A nanobody against a Dysgonomonas Fe-S metabolism associated protein

A surface that mixes hydrophobic and acidic side chains poses a problem of selective burial: a partner must exclude water from the former without stranding the latter. Such a mostly helical surface, on an Fe-S metabolism associated domain-containing protein from Dysgonomonas, was the target of a 116-residue nanobody.

The target sequence, possibly a single domain of the protein, was: MTLQEKQTEFIELFNSLESWTDRFQFLIDIGSGLDGLPEVMKCTLTQITSCNSRTFFYPSVFDGIVHIRGWSNSAIMSGLIAMLQMIFNGCQVDEIWEAKILNTIDFHLRTDLINNLTEQRKSGLLEMINRVIRL

The starting binder was: QVQLVESGGGLVQPRGSLRLSCAASGFTFSFYDMSWYRQAPGKEREMVSTINYNGSRTNYSDSVKGRFTISRDNAKNTVYLHMNSLKPEDTAVYYCNAKAAKRNPWGQGTQVTVSS

Predicted starting complex, target first:
């Protein structure tokens, strides 16, 4: 599945949930499955500084393939990290560069997450997305 | 198009074992929780086991707990049901299904028959 196919499918899945209560519970549920980060990787370089929670986010590329790792003490922020893993992990990094040029990464708008998160969680999500697109 | 293809059923003696497989295509398998269901003749389809999207959480009905193990391989787009200590009451057609998928058709299923 391509990045754009995965993004479209995630938007459809998320928007099929009937209420924001269900949507936030979905984020909490997927976030509880997060593998986390070794303690040595919870540092200033990986820290997301725009949100109130202790949140660490490490996107990387290995053999041209995107890998996202992260951890947060916030259930919602953990869910947002897991969502980013679902969309971006296993993609070719070239797909991200193309999507950045074409400005086609818009799941946070099309799910309306941007209008339903607190300002700090919104800022944290946008910071994390920015780190992925700069890979 | 979404497809789910069950396999691995057959005729087995009581206390025997089987491994069922469900191959998925046409959707992003790693997004979805997966479930096994079964339907015996003249009965309603019942849930047997569930596994969440990344395999970190599993659930089982009381009737199979301790005997069946669900697992998934997201690299192969496949969910498994390892069935041990099989009983005649386990005789049914077994189906897999993707939970919360909007257009998630049922496959043909795979027959498991446990005969004394």
């Amino acid at each position: 599945m391509t990045l754009q196919e995965k993004q479209t499918e995630f938007i459809e899945l998320f928007n099929s949930l009937e209420s924001w209560t269900d949507r936030f519970q979905f984020l909490i549920d997927i976030g509880s499955g997060l593998d986390g980060l070794p303690e040595v990787m919870k540092c200033t370089l990986t820290q997301i500084t725009s949100c109130n929670s202790r949140t660490f986010f490490y996107p990387s590329v290995f053999d041209g393939i995107v890998h996202i790792r992260g951890w947060s003490n916030s259930a919602i922020m953990s869910g947002l990290i897991a969502m980013l893993q679902m969309i971006f992990n296993g993609c070719q990094v070239d797909e991200i560069w193309e999507a950045k040029i074409l400005n086609t990464i818009d799941f946070h708008l099309r799910t309306d997450l941007i209008n339903n998160l607190t300002e700090q969680r919104k800022s944290g999500l946008l910071e994390m997305i920015n780190r992925v697109i700069r890979l | 198009q979404v497809q789910l293809v069950e396999s691995g059923g057959g005729l087995v003696q009581p206390r025997g074992s089987l491994r069922l497989s469900c191959a998925a295509s046409g959707f992003t398998f790693s997004f979805y929780d997966m479930s096994w269901y079964r339907q015996a003749p003249g009965k309603e389809r019942e849930m047997v086991s569930t596994i969440n999207y990344n395999g970190s959480r599993t659930n089982y009905s009381d009737s199979v707990k301790g005997r069946f193990t669900i697992s998934r391989d997201n690299a192969k787009n496949t969910v498994y049901l390892h069935m041990n200590s099989l009983k005649p009451e386990d005789t049914a057609v077994y189906y897999c299904n993707a939970k919360a998928a909007k257009r998630n058709p049922w496959g043909q299923g795979t027959q498991v028959t446990v005969s004394s």

Numbering runs sequentially along each chain and follows no antibody scheme. All structures were computed, and every effect on binding was judged from a prediction of the interface, not measured. Each step was made on the best design so far, the current lead, and compared with it.

F27K in the binder was predicted to weaken binding greatly. F27, in CDR1, had only grazed the target's E9, and the lysine variant could not be placed reliably. So marginal a contact did not explain the loss.

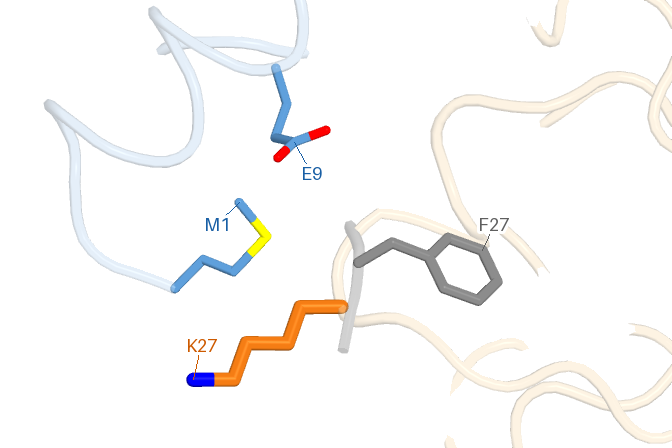
F27K near the target's M1 and E9, with the old side chain gray, the new one orange and target residues blue. In every panel, a dashed line is a polar contact in that particular model; only those that persist from model to model count as bonds in the text.

The next change was F31Y, and the predicted outcome was a steep decline. F31, also in CDR1, had rested against the target's K6, E9, F10 and M86, whereas tyrosine gave no dependable pose. The added hydroxyl may have been hard to accommodate in this partly hydrophobic recess.

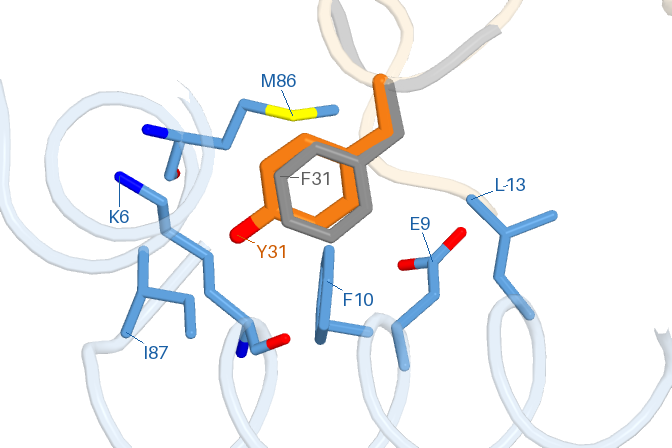
F31Y laid onto the earlier design's pose, among the target's K6, E9, F10, L13, M86 and I87.

With A100L/A101V in CDR3, predicted affinity improved, and this variant became the current lead. A100 had scarcely reached the target's L13, while leucine packed against it; position 101 made no steady contact before or after. Added hydrophobic burial was a plausible cause, although the substitutions were not tested separately.

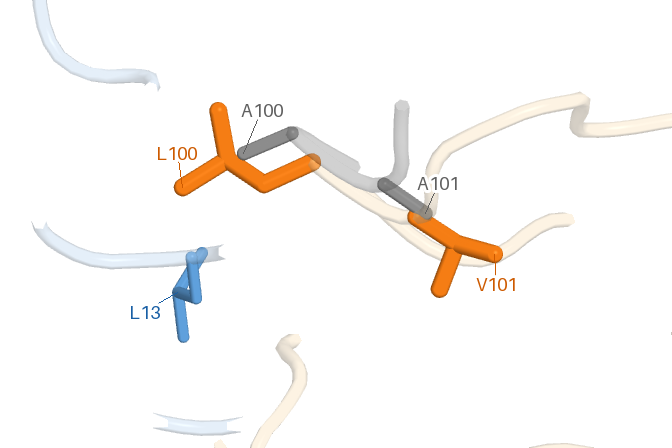
A100L/A101V beside the target's L13.

R57Y in CDR2 left predicted binding about as it was and was not retained. Arginine had hydrogen-bonded to the target's S32 and the backbone of D29, while tyrosine made no lasting contact. Those bonds apparently added little, as often happens where water competes for polar groups.

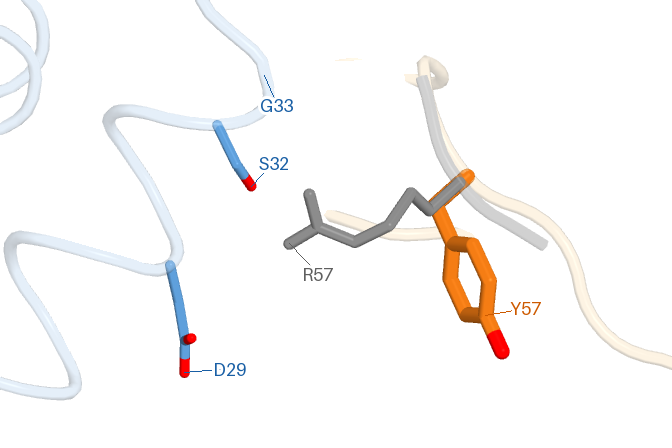
R57Y near the target's D29, S32 and G33.

The binder then received F27Q, which brought a predicted improvement and a new current lead. Glutamine only brushed the target's L13 and S16, but the pose shifted. The binder's F31 left K6 and gained L13 and F26, while Y32 and the backbone of T28 gave up hydrogen bonds to E9. The benefit probably came from this more hydrophobic seating of F31 more than from any contact of the glutamine.

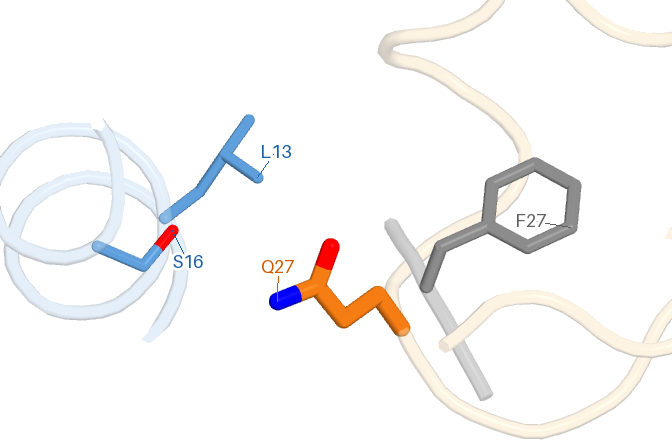
F27Q near the target's L13 and S16, with the old binder laid onto the new pose.

Under L100T/V101A, predicted affinity fell far below that of the current lead. In the shifted pose, L100 lay against the target's L13 and F26, and V101 against D22, Q25 and F26. The smaller pair yielded no credible complex, suggesting that CDR3 needed to cover this hydrophobic patch.

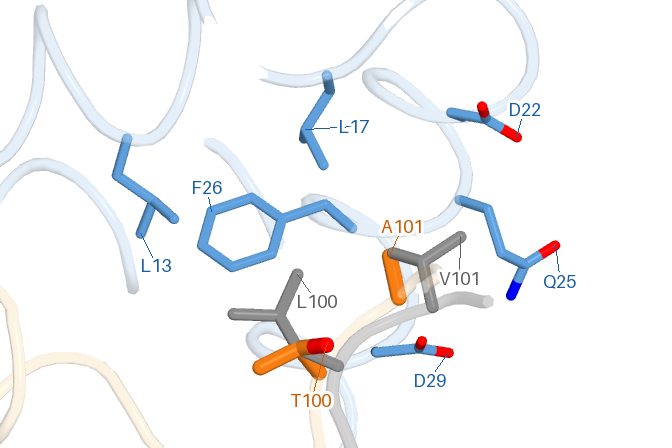
L100T/V101A with the target's L13, L17, D22, Q25, F26 and D29.

Y53G/S56T in CDR2 was predicted to weaken binding severely. Y53 had packed against the target's I30, G33 and M86 and hydrogen-bonded to the I30 backbone, all of which glycine forfeited. Threonine preserved the bond from S56 to the backbone of G33, so the missing ring was the likelier cause, though the binder's T28 and R103 also lost hydrogen bonds.

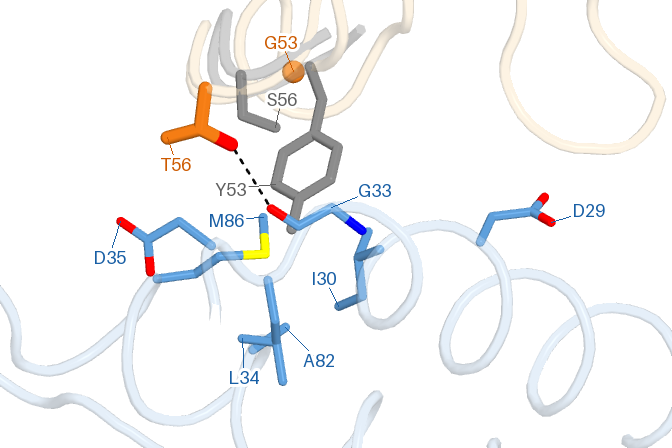
Y53G/S56T with the target's D29, I30, G33, L34, D35, A82 and M86.

Another step introduced Q27F/S56G, and the computed result was a large decline. With phenylalanine restored, the pose moved again: the binder's F31 returned to K6 and lost L13 and F26, and the earlier hydrogen bonds to E9 reappeared. Glycine also lost the bond to the target's G33. The reversal supported a role for position 27 in setting the pose, but either substitution could have contributed to the decline.

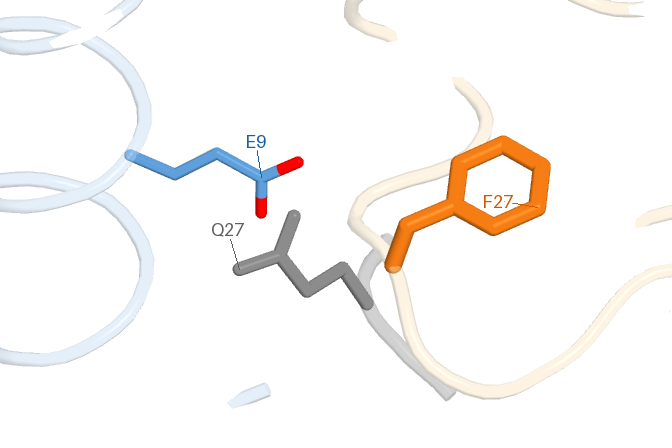
Q27F near the target's E9, with the old binder laid onto the new pose.

For S30V/K102S, expected affinity was much diminished. Position 30, in CDR1, merely traded a glancing contact with the target's M86 for one with E9. K102, in CDR3, had packed against the target's D22 and formed a salt bridge with it, which the short, neutral serine could not replace. That ion pair was the more evident loss, although the binder's T28 also let go of E9.

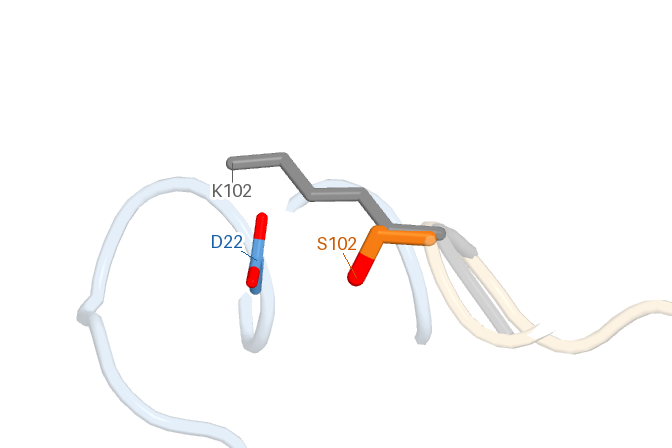
K102S beside the target's D22.

L100V/K102E was predicted to weaken binding sharply, and no reliable pose emerged. Valine shortened the side chain that had reached the target's L13 and F26, while glutamate put a negative charge where lysine had paired with D22. Poorer packing and repulsion were both reasonable explanations.

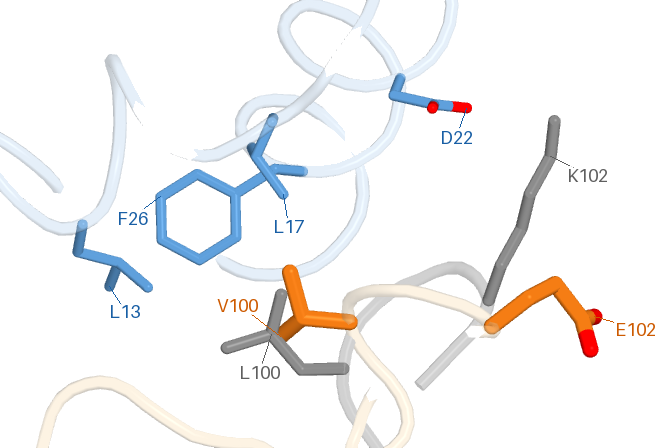
L100V/K102E with the target's L13, L17, D22 and F26.

The binder was next given R103Y, with a large predicted decline. R103, in CDR3, had hydrogen-bonded to the target's S16, including its backbone, and tyrosine held no steady contact. Unlike R57, this arginine appeared to matter, perhaps because its long, flexible side chain could deliver donors where a rigid ring could not.

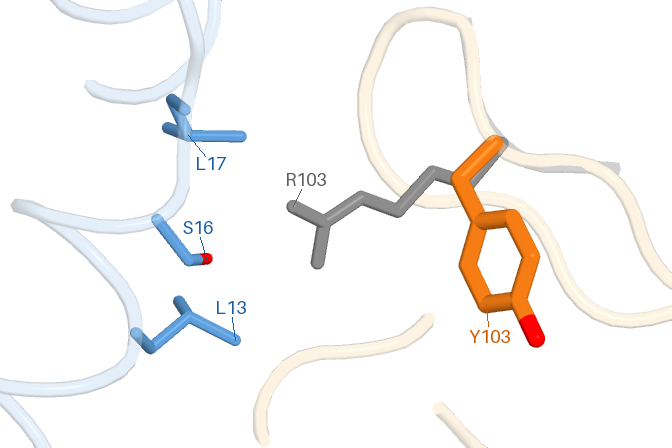
R103Y near the target's L13, S16 and L17.

With Y53N/K102T, modelled affinity dropped far below the current lead's. Asparagine only skimmed the target's I30 and M86, without the tyrosine's backbone hydrogen bond, and threonine made no salt bridge to D22. The binder's T28 also lost its hydrogen bond to E9, so the cost could not be assigned to one site.

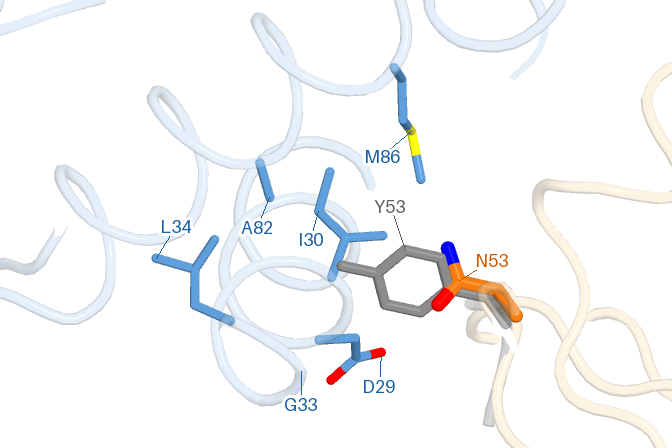
Y53N with the target's D29, I30, G33, L34, A82 and M86.

L100M/V101N was likewise predicted to weaken binding greatly. The packing of leucine and valine around the target's F26 gave way to a complex that could not be modelled with confidence. Methionine is hydrophobic but more flexible than leucine, and asparagine is costly to bury, so either might have unsettled the loop.

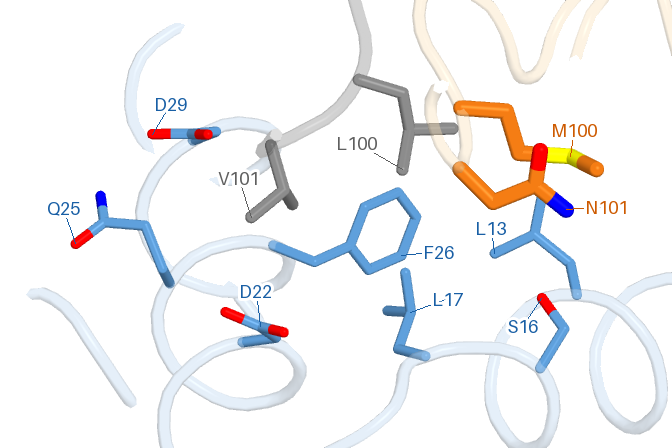
L100M/V101N with the target's L13, S16, L17, D22, Q25, F26 and D29.

The change to F31L/S56T produced a steep predicted decline. Leucine kept the target's L13 and M86 but lost the ring's contacts with E9, F10 and F26. Threonine again maintained the bond to G33, which pointed to an underfilled recess at position 31, although S56T was never tested alone.

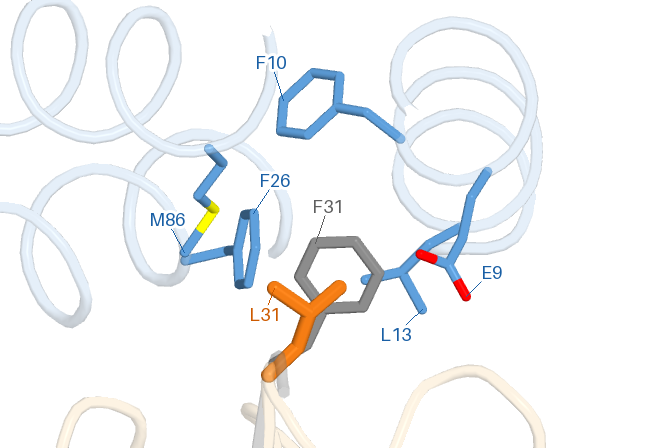
F31L among the target's E9, F10, L13, F26 and M86.

For Y53N/K102R, predicted affinity was diminished, though less than for Y53N/K102T. Asparagine again made little contact with the target's I30 and M86, but arginine preserved the salt bridge to D22. Because the two variants differed only at position 102, the milder loss argued for a positive charge there. The remaining deficit plausibly reflected the missing aromatic ring.

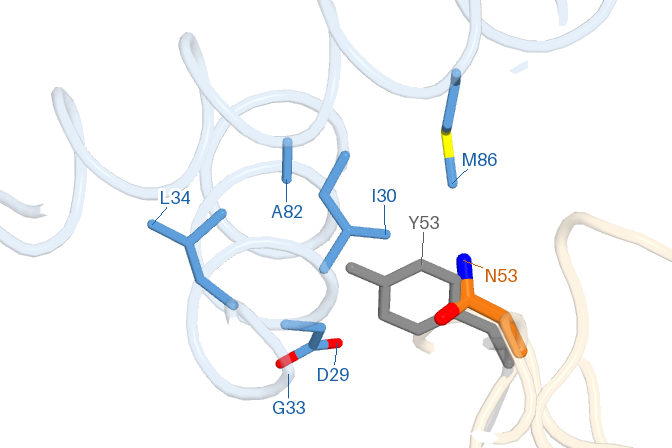
Y53N near the target's D29, I30, G33, L34, A82 and M86.

D33S/Y53W was predicted to strengthen binding and became the current lead. Tryptophan kept the hydrogen bond to the target's I30 backbone and the packing on I30 and M86, and it reached A82 and Q85 in place of G33. The binder's R57 settled against G33, while T28 lost its hold on E9 and N54 its bond to G33. Position 33 of the binder had no steady contact in either form. The broader ring offered the visible explanation, but removing an aspartate near an acidic target might also have helped.

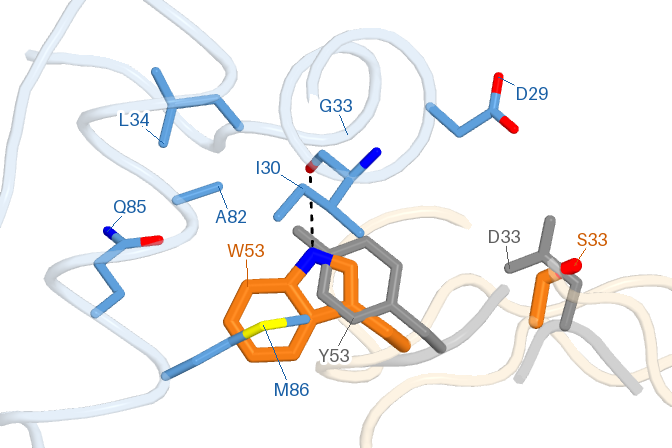
D33S/Y53W with the target's D29, I30, G33, L34, A82, Q85 and M86.

A further change was F31W/V101F, and the predicted outcome was a large decline. W31 gained a hydrogen bond to the backbone of the target's M86 but lost F26, while F101 added L17, Q25 and D29 to valine's contacts. Meanwhile the binder's W53 lost its packing on I30 and A82 and its backbone hydrogen bond. The extra bulk seemed to gain local contacts at the expense of the CDR2 anchor.

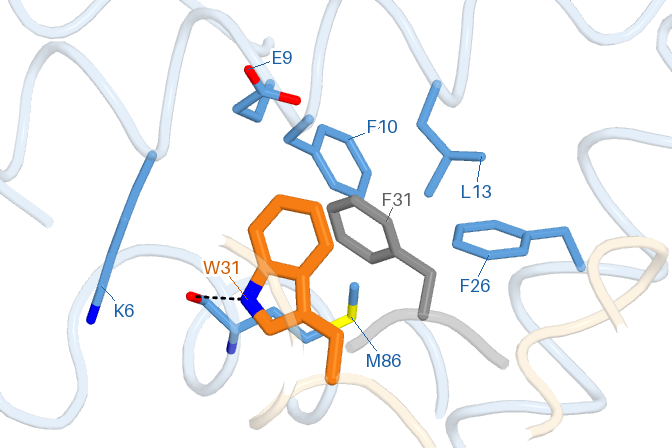
F31W among the target's K6, E9, F10, L13, F26 and M86.

The best design overall carried F27Q/D33S/Y53W/A100L/A101V. Its interface was modelled with confidence, and it was predicted to bind far better than the starting nanobody.

Its sequence was: QVQLVESGGGLVQPRGSLRLSCAASGQTFSFYSMSWYRQAPGKEREMVSTINWNGSRTNYSDSVKGRFTISRDNAKNTVYLHMNSLKPEDTAVYYCNAKLVKRNPWGQGTQVTVSS

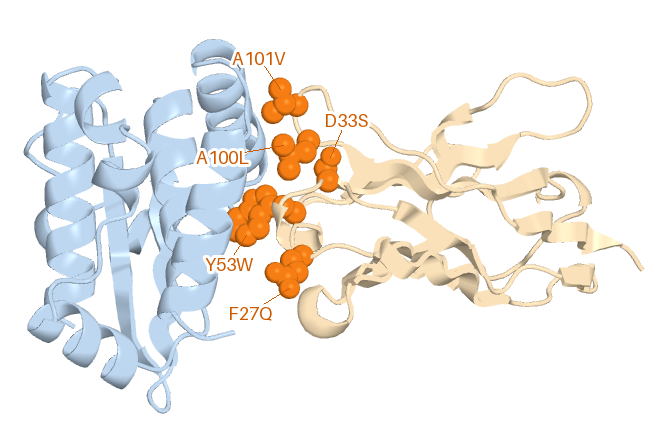
The final complex, with the target pale blue, the binder pale orange and side chains that differ from the start as orange spheres.

The predictions favored a closely fitted hydrophobic core. Phenylalanine at binder position 31 suited the recess formed by the target's E9, F10, L13, F26 and M86, with glutamine at 27 apparently promoting that seating. A large aromatic at 53, tryptophan in the best design, covered I30, A82, Q85 and M86, while L100 and V101 covered L13 and F26. Around this core, the predictions favored a positive charge at 102 for the target's D22, arginine at 103 for S16, and serine at 56 for the G33 backbone. The hydrogen bonds of R57, and those to E9, appeared dispensable.

The predictions disfavored lysine at 27, tyrosine at 31 and tyrosine at 103, each tested alone. On the less direct evidence of paired substitutions, they also disfavored small side chains at 53, neutral or acidic ones at 102, smaller or more polar ones at 100 and 101, leucine at 31, and enlarging 31 and 101 together.